# Reshaping a minibinder for HscB

A leucine flanked by lysines sits on a helix of HscB, the Fe-S protein assembly co-chaperone from Rickettsiales. An 84-residue minibinder was modelled against the surface around it. Every structure and binding outcome described here was computed, and none was measured.

Target: MNYFKLLELEQKYDIAPSLLEQQYLNKQLTYHPDKAESEPMRGKYLEISMQLNDAYKILKDDYMRAEYMLKLSGQKFDDDTLKNKLSNSEIEEIIDEYELIDEIDQLPKLKEIQLAKNSDKLKLTKELTDCFSNNETAKALDLTVRLKYLTNLVRNIKLKIKHADSRDQ

Starting binder: SLLRAVLAQAIEIFDEWEENGSPLGFSEVFEDFLEDLEDLFKDEGISVTFPYDPGRPMSQEERAEIRAEAVEALREVEAQERRR

A model of the two together, with the target as the first chain:
């Protein structure tokens, strides 16, 4: 099953979030169990509704969407593939960055770093859009690996900010 | 300061969008970026609410307004830093 086809969307990276949500909601209304004409059809609508949830979850997330599009193009995307795509110097840079951020407890500093990293992610998604549009799959794989680590890094920063905010209340 | 540098970088991203017709109004990352920017300005005592409607693609006018708000807020941060 192709999630883009399930939602009746063009297969491209730069999907408007409003269009994605509109298609998701419209499809969920179409396949609501109450609209089934029989019990076997109701079971089928439930299956389709679950597939729609999976499709929305994957295509809504900028990282998961990139990973999914690489899988559609025949790329293997697992932990071993990721390790082989990063040089030793790139791995050291990632570790150094996690250690640096882990030692920061000042809320204003964490917020500034969060903005900088989200700015980097935004630039990366722009580059991914161009790569997928031009069928530059090898470059898209490299950018998606970087997007994965930035996404995880931002998630860790958000958690630190959340804990720091709770302590200040 | 790091805050000034980060905000200036964010404005440069807005300029790149305009030149390249970027899909920046089409992603969850863009929403996160705008929220982070608003939060940082709020911490400096600068109230900015970016005119972003997640229910539709961002227009050229909306991008220009968001950029203009960010530039004005950066000028206020710079002015506050000079007074210190």

That leucine was the target's Leu122, and the binder approached it with two helices and their connecting loop. Each variant was built from the best design so far, called the reference, and compared with it.

## Phenylalanine 33 to histidine

Phe33, on the binder's second helix, rested against the target's Leu115, Ser119 and Leu122. Histidine lowered predicted affinity and was dropped. No reliable pose emerged, but a smaller, more polar ring may have suited the two leucines poorly.

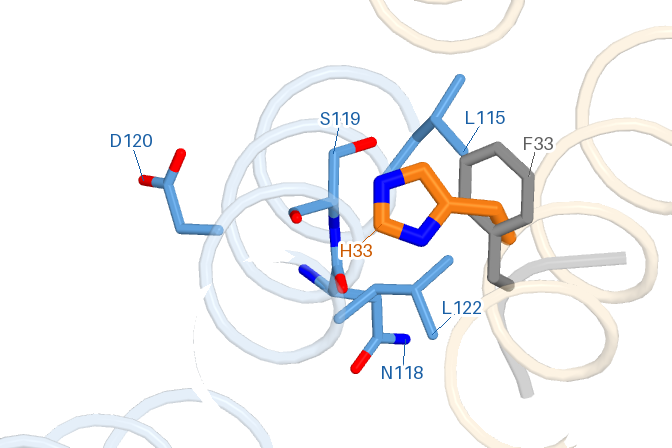
Phenylalanine 33 (gray) to histidine (orange), overlaid on the reference pose, with target residues including Leu115, Ser119 and Leu122 in blue. Here and below, any dashes link polar atoms that lie close in one sampled model; the text follows the consensus of the predictions, so the two can differ.

## Serine 27 to isoleucine

Ser27, in the binder's connecting loop, only grazed the target's Pro17, Asp62 and Leu122. With isoleucine, the design ended up a weaker predicted binder, so serine stayed. The variant's placement was uncertain, though a branched side chain might have crowded the loop.

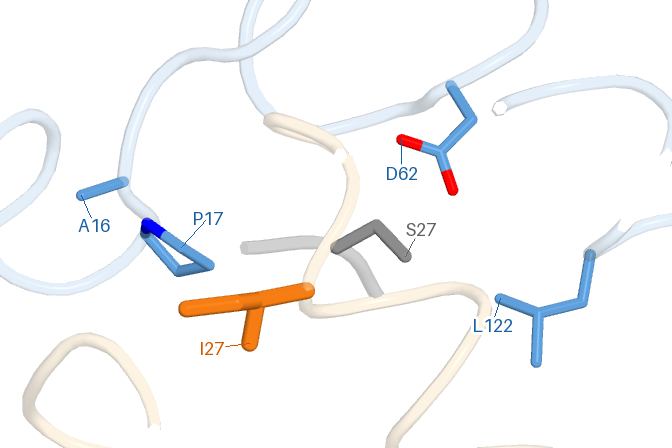
Serine 27 to isoleucine, overlaid on the reference pose near the target's Pro17, Asp62 and Leu122.

## Isoleucine 13 to leucine, proline 54 to lysine

The binder's Ile13, on the first helix, met the target's Ser119, Leu122 and Lys123, while its loop residue Pro54 brushed Ser18. These swaps left it weaker in the prediction and were discarded. Without a dependable pose, the contacts offered no explanation.

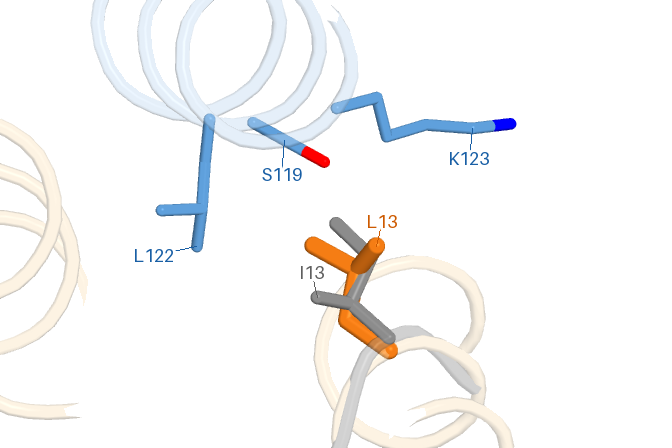
Isoleucine 13 to leucine, beside the target's Ser119, Leu122 and Lys123.

## Asparagine 20 and serine 27 to aspartate

Asn20, on the binder's first helix, just reached the target's Lys126, and Ser27 skimmed Pro17, Asp62 and Leu122. The changes hurt predicted binding and were set aside. The pose was unresolved. Both replacements for Ser27 had now appeared in weaker variants, hinting that the loop preferred serine, though position 20 could also have been responsible here.

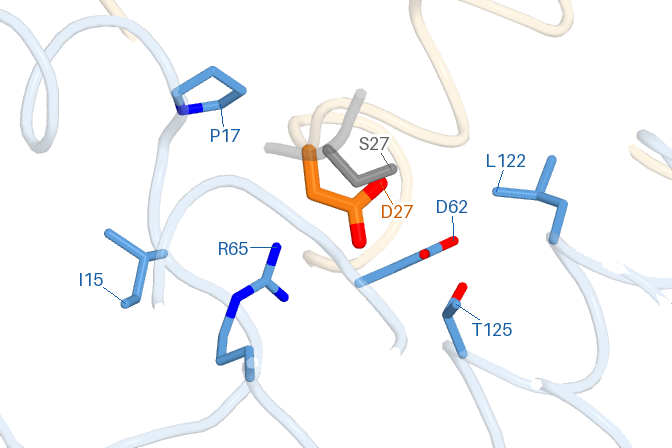
Serine 27 to aspartate, with target residues including Pro17, Asp62 and Arg65.

## Valine 6 to alanine, phenylalanine 26 to glutamate

Val6, on the binder's first helix, touched the target's Leu115 and Ala116. In the loop, Phe26 lay against the target's Ile15, Ala16 and Pro17. Together the changes raised predicted affinity greatly, making this the new reference.

Ala6 still met Leu115, while Glu26 kept Pro17 and hydrogen-bonded to both backbone and side chain of the target's Ser18. The binder's Leu2 and Pro23 picked up Ala116 and Ala16, respectively. Its Gln9 gained a hydrogen bond to the Ser119 backbone, and Val29 lost a backbone bond to Asp62. Glutamate plausibly anchored the loop while alanine let the helix settle, but neither was tested alone.

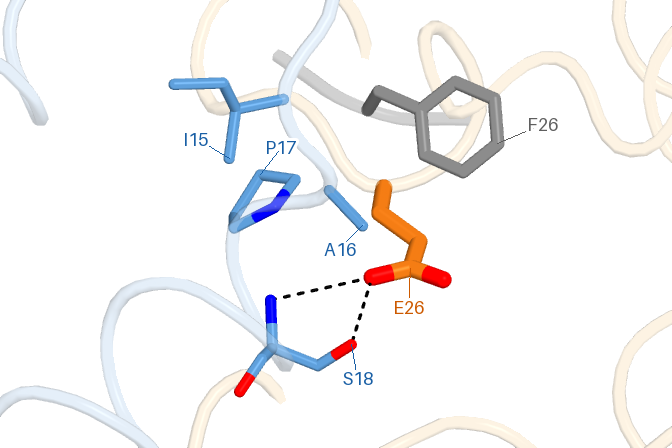
Phenylalanine 26 to glutamate, beside the target's Ile15, Ala16, Pro17 and Ser18.

## Valine 29 to leucine

Val29, on the binder's second helix, sat against the target's Lys121 and Leu122. With leucine, the design came out a stronger predicted binder and became the reference. Leu29 kept the same partners, while the binder's Gln9 gained contact with Leu122 and its Leu24 with Lys126. Leucine's longer reach and greater preference for helices may have improved the fit.

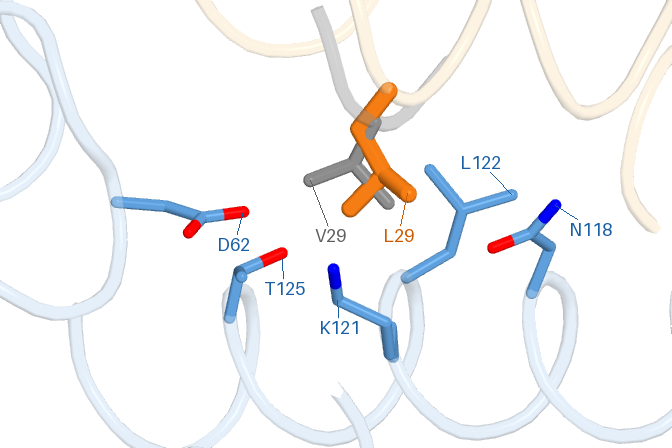
Valine 29 to leucine, with target residues including Asn118, Lys121 and Leu122.

## Glutamine 9 to leucine, tryptophan 17 to alanine

On the binder's first helix, Gln9 hydrogen-bonded to the target's Ser119 and touched Leu122, while Trp17 had no lasting target contact. The swaps left an about equally good predicted binder, and the reference stood.

Leu9 lay against Ser119, Leu122 and Lys123. The binder's Glu26 lost its bond to the Ser18 backbone, and its Leu40 lost Lys111. New nonpolar contact may have roughly offset the losses.

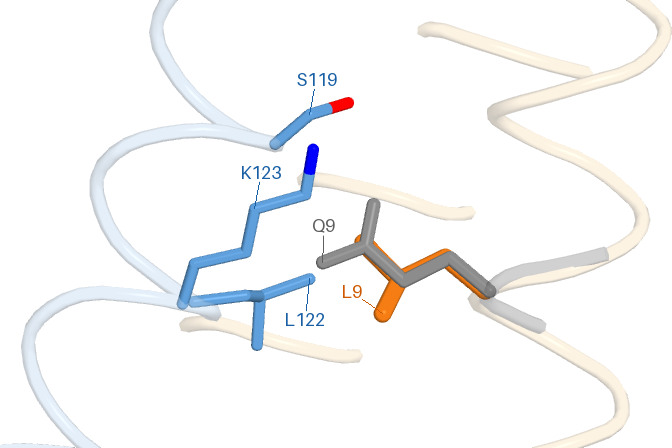
Glutamine 9 to leucine, beside the target's Ser119, Leu122 and Lys123.

## Glutamine 9 to leucine, aspartate 39 to tyrosine

This variant again replaced Gln9, the binder's hydrogen-bond partner for Ser119, along with Asp39, which formed a salt bridge from the second helix to the target's Lys111. The changes helped predicted binding, and both were carried forward.

Leu9 met the same partners as before, and Tyr39 spread across the target's Leu107, Pro108 and Lys111. The binder's Asp36 took over the salt bridge, losing a hydrogen bond to Asn118, and its Asp43 reached Pro108. Since Leu9 had appeared in a neutral pair, the broad tyrosine ring seemed the likelier contributor, though it was never isolated.

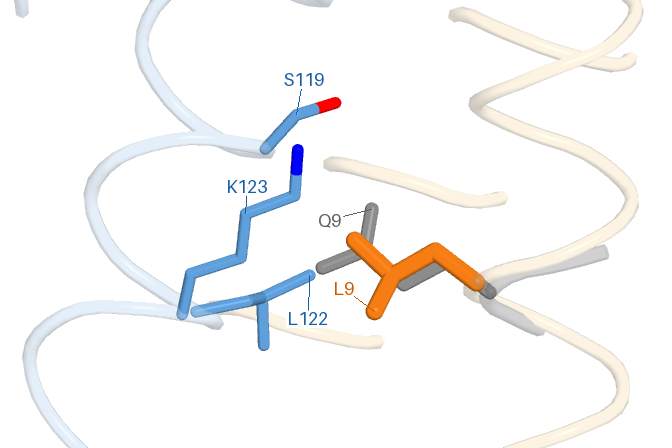
Glutamine 9 to leucine in this pairing, with the target's Ser119, Leu122 and Lys123.

## Glutamate 16 to valine, leucine 29 to tyrosine

Glu16, on the binder's first helix, formed a salt bridge with the target's Lys126, and Leu29 nestled among Asn118, Lys121 and Leu122. The pair lowered predicted affinity sharply and was rejected. No trustworthy pose remained. Valine could not keep the salt bridge and tyrosine may have been too bulky, so either could have been responsible.

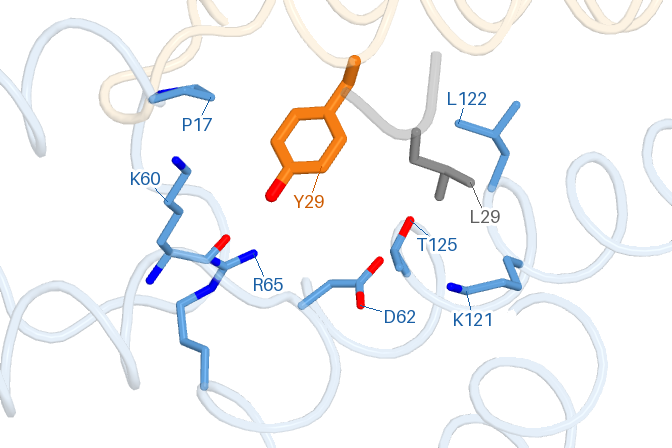
Leucine 29 to tyrosine, overlaid on the reference pose near the target's Asp62, Lys121 and Leu122.

## Arginine 56 to leucine, alanine 79 to glutamate

Neither Arg56, in a binder loop, nor Ala79, on the third helix, touched the target consistently. The variant was predicted to bind much like the reference and was not kept. Both new residues stayed off the interface, which probably explained the result. Elsewhere, the binder's Asp36 gained packing against Lys111 and its Asp43 lost Pro108.

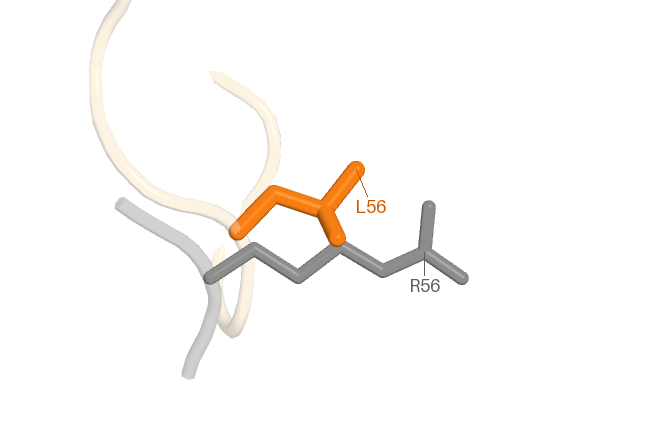
Arginine 56 to leucine, with no target residue near enough to draw.

## Leucine 3 to glycine

Leu3, near the start of the binder's first helix, made only glancing contact with the target's Leu115. Swapping in glycine left a far weaker predicted binder, so leucine stayed. The variant could not be placed reliably. So light a contact hardly explained the loss, but flexible glycine may have frayed the helix or removed packing within the binder.

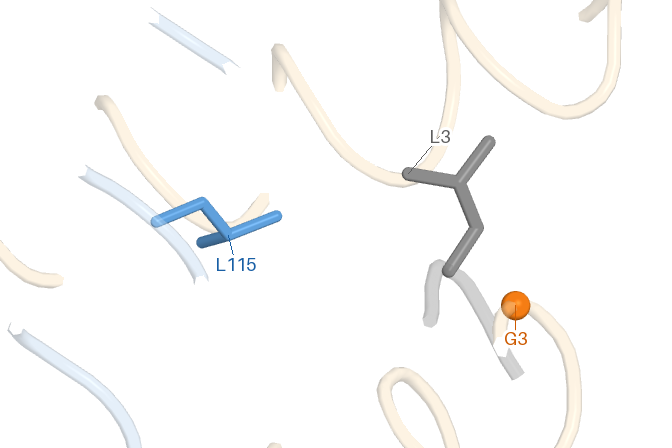
Leucine 3 to glycine, overlaid on the reference pose beside the target's Leu115.

## Glutamate 26 to phenylalanine, aspartate 36 to asparagine

The binder's Glu26 touched the target's Pro17 and hydrogen-bonded to Ser18. Its Asp36 paired with Lys111, hydrogen-bonded to Gln114 and leaned on Leu115. The changes hurt predicted binding badly and were dropped.

Phe26 retained only Pro17. Asn36 kept Gln114 and Leu115 and added a hydrogen bond to Asn118, but lost the salt bridge. Giving up the Ser18 bonds, the charge pair or both was the likely cause.

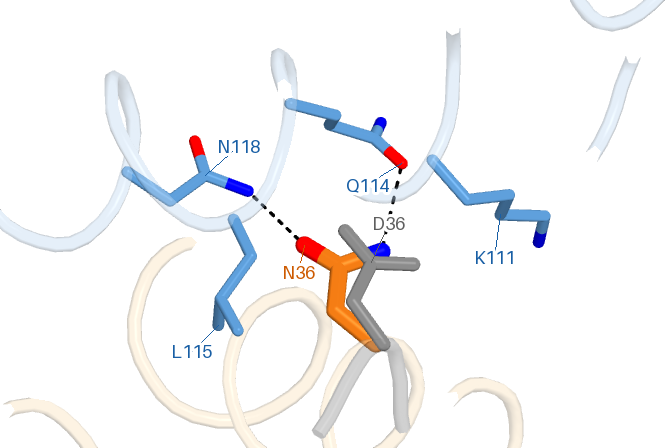
Aspartate 36 to asparagine, among the target's Lys111, Gln114, Leu115 and Asn118.

## Arginine 56 to leucine, arginine 82 to alanine

The binder's loop residue Arg56 and third-helix Arg82 both lacked persistent target contacts. Replacing them kept predicted affinity about the same, and the reference stood. Neither replacement engaged the target, suggesting that these charges mattered little to binding.

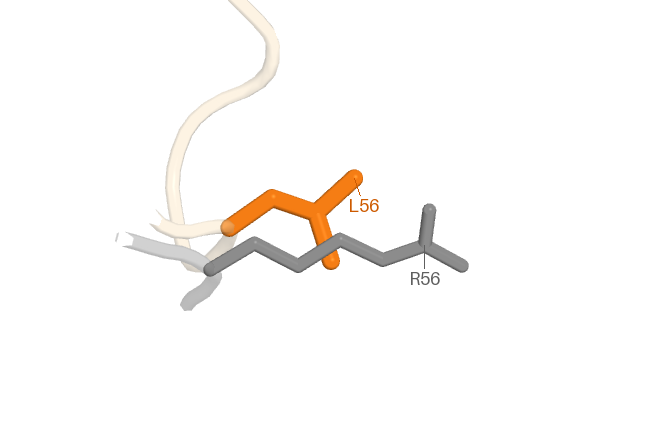
Arginine 56 to leucine, too far from the target for any of its residues to appear.

## Arginine 56 to leucine

Here the binder's Arg56, with no regular partner on the target, was changed alone. The design ended up about level with the reference in predicted binding and was not adopted. Leu56 stayed off the interface. The binder's Asp36 again gained packing against Lys111 as Asp43 lost Pro108, apparently an inconsequential trade.

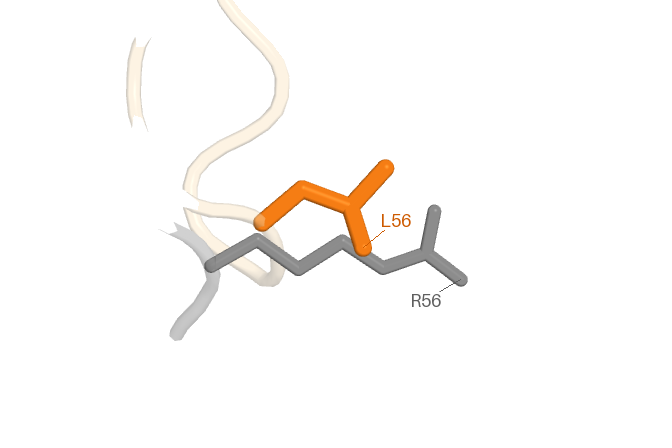
Arginine 56 to leucine alone, with no target residue within drawing range.

## Phenylalanine 33 to tyrosine, leucine 37 to phenylalanine

On the binder's second helix, Phe33 covered the target's Leu115, Ser119 and Leu122, and Leu37 also pressed on Leu115. The swaps left a much weaker predicted binder and were discarded.

Tyr33 kept those partners and added Asn118, but Phe37 scarcely reached Leu115. The binder's Asp36 lost its hydrogen bond to Gln114, and its Asp43 lost Pro108. One or both larger side chains may have disturbed a snug fit.

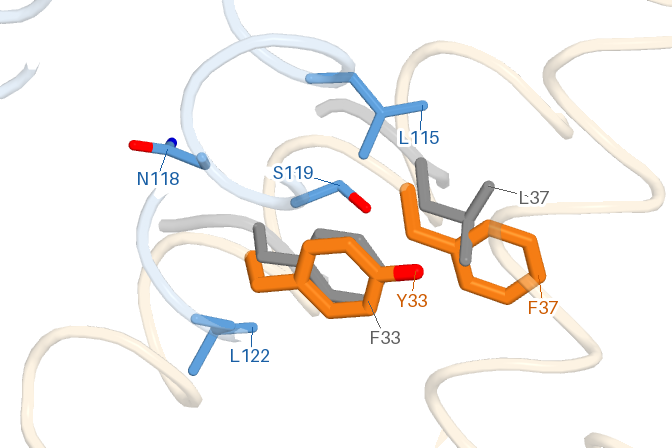
Phenylalanine 33 to tyrosine and leucine 37 to phenylalanine, with the target's Leu115, Asn118, Ser119 and Leu122.

## The best design

The best design combined valine 6 to alanine, glutamine 9 to leucine, phenylalanine 26 to glutamate, valine 29 to leucine and aspartate 39 to tyrosine. It was predicted to bind far better than the start, with a confidently modelled interface.

Final binder: SLLRAALALAIEIFDEWEENGSPLGESELFEDFLEDLEYLFKDEGISVTFPYDPGRPMSQEERAEIRAEAVEALREVEAQERRR

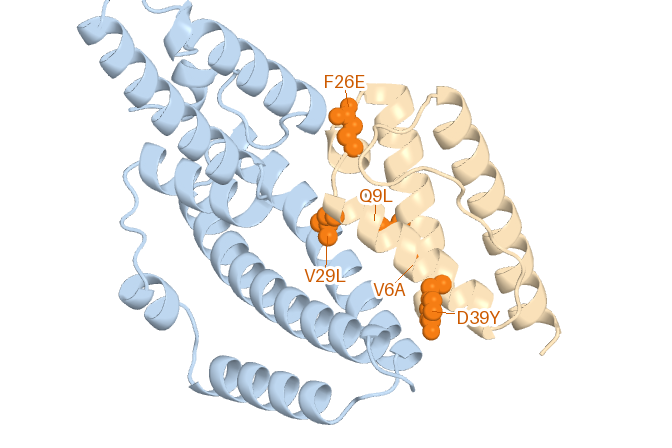
The final complex, with the target pale blue, the binder pale orange and side chains that differ from the start as orange spheres.

## What HscB wants from a binder

The predictions favored a closely fitted nonpolar face over the target's Leu115 and Leu122. The binder's Leu2, Ala6, Leu37 and Leu40 covered the former, its Leu9, Ile13, Leu24, Leu29 and Phe30 covered the latter, and Phe33 spanned both. Leucine at 29 was the only improvement shown in isolation.

Around that face, the favored design used acidic side chains: Glu26 for the target's Ser18, Asp36 for Lys111 and Gln114, Glu12 and Glu16 for Lys126, and Asp32 for Lys158. Its aromatic Tyr39 extended the interface to Leu107 and Pro108.

The predictions argued against glycine at binder position 3, isoleucine at 27 and histidine at 33. More tentatively, since the evidence came from paired changes, they disfavored bulkier aromatics at 29, 33 and 37 and removing the acids at 16, 26 and 36. The changes tried away from the interface, at 56, 79 and 82, offered no predicted gain.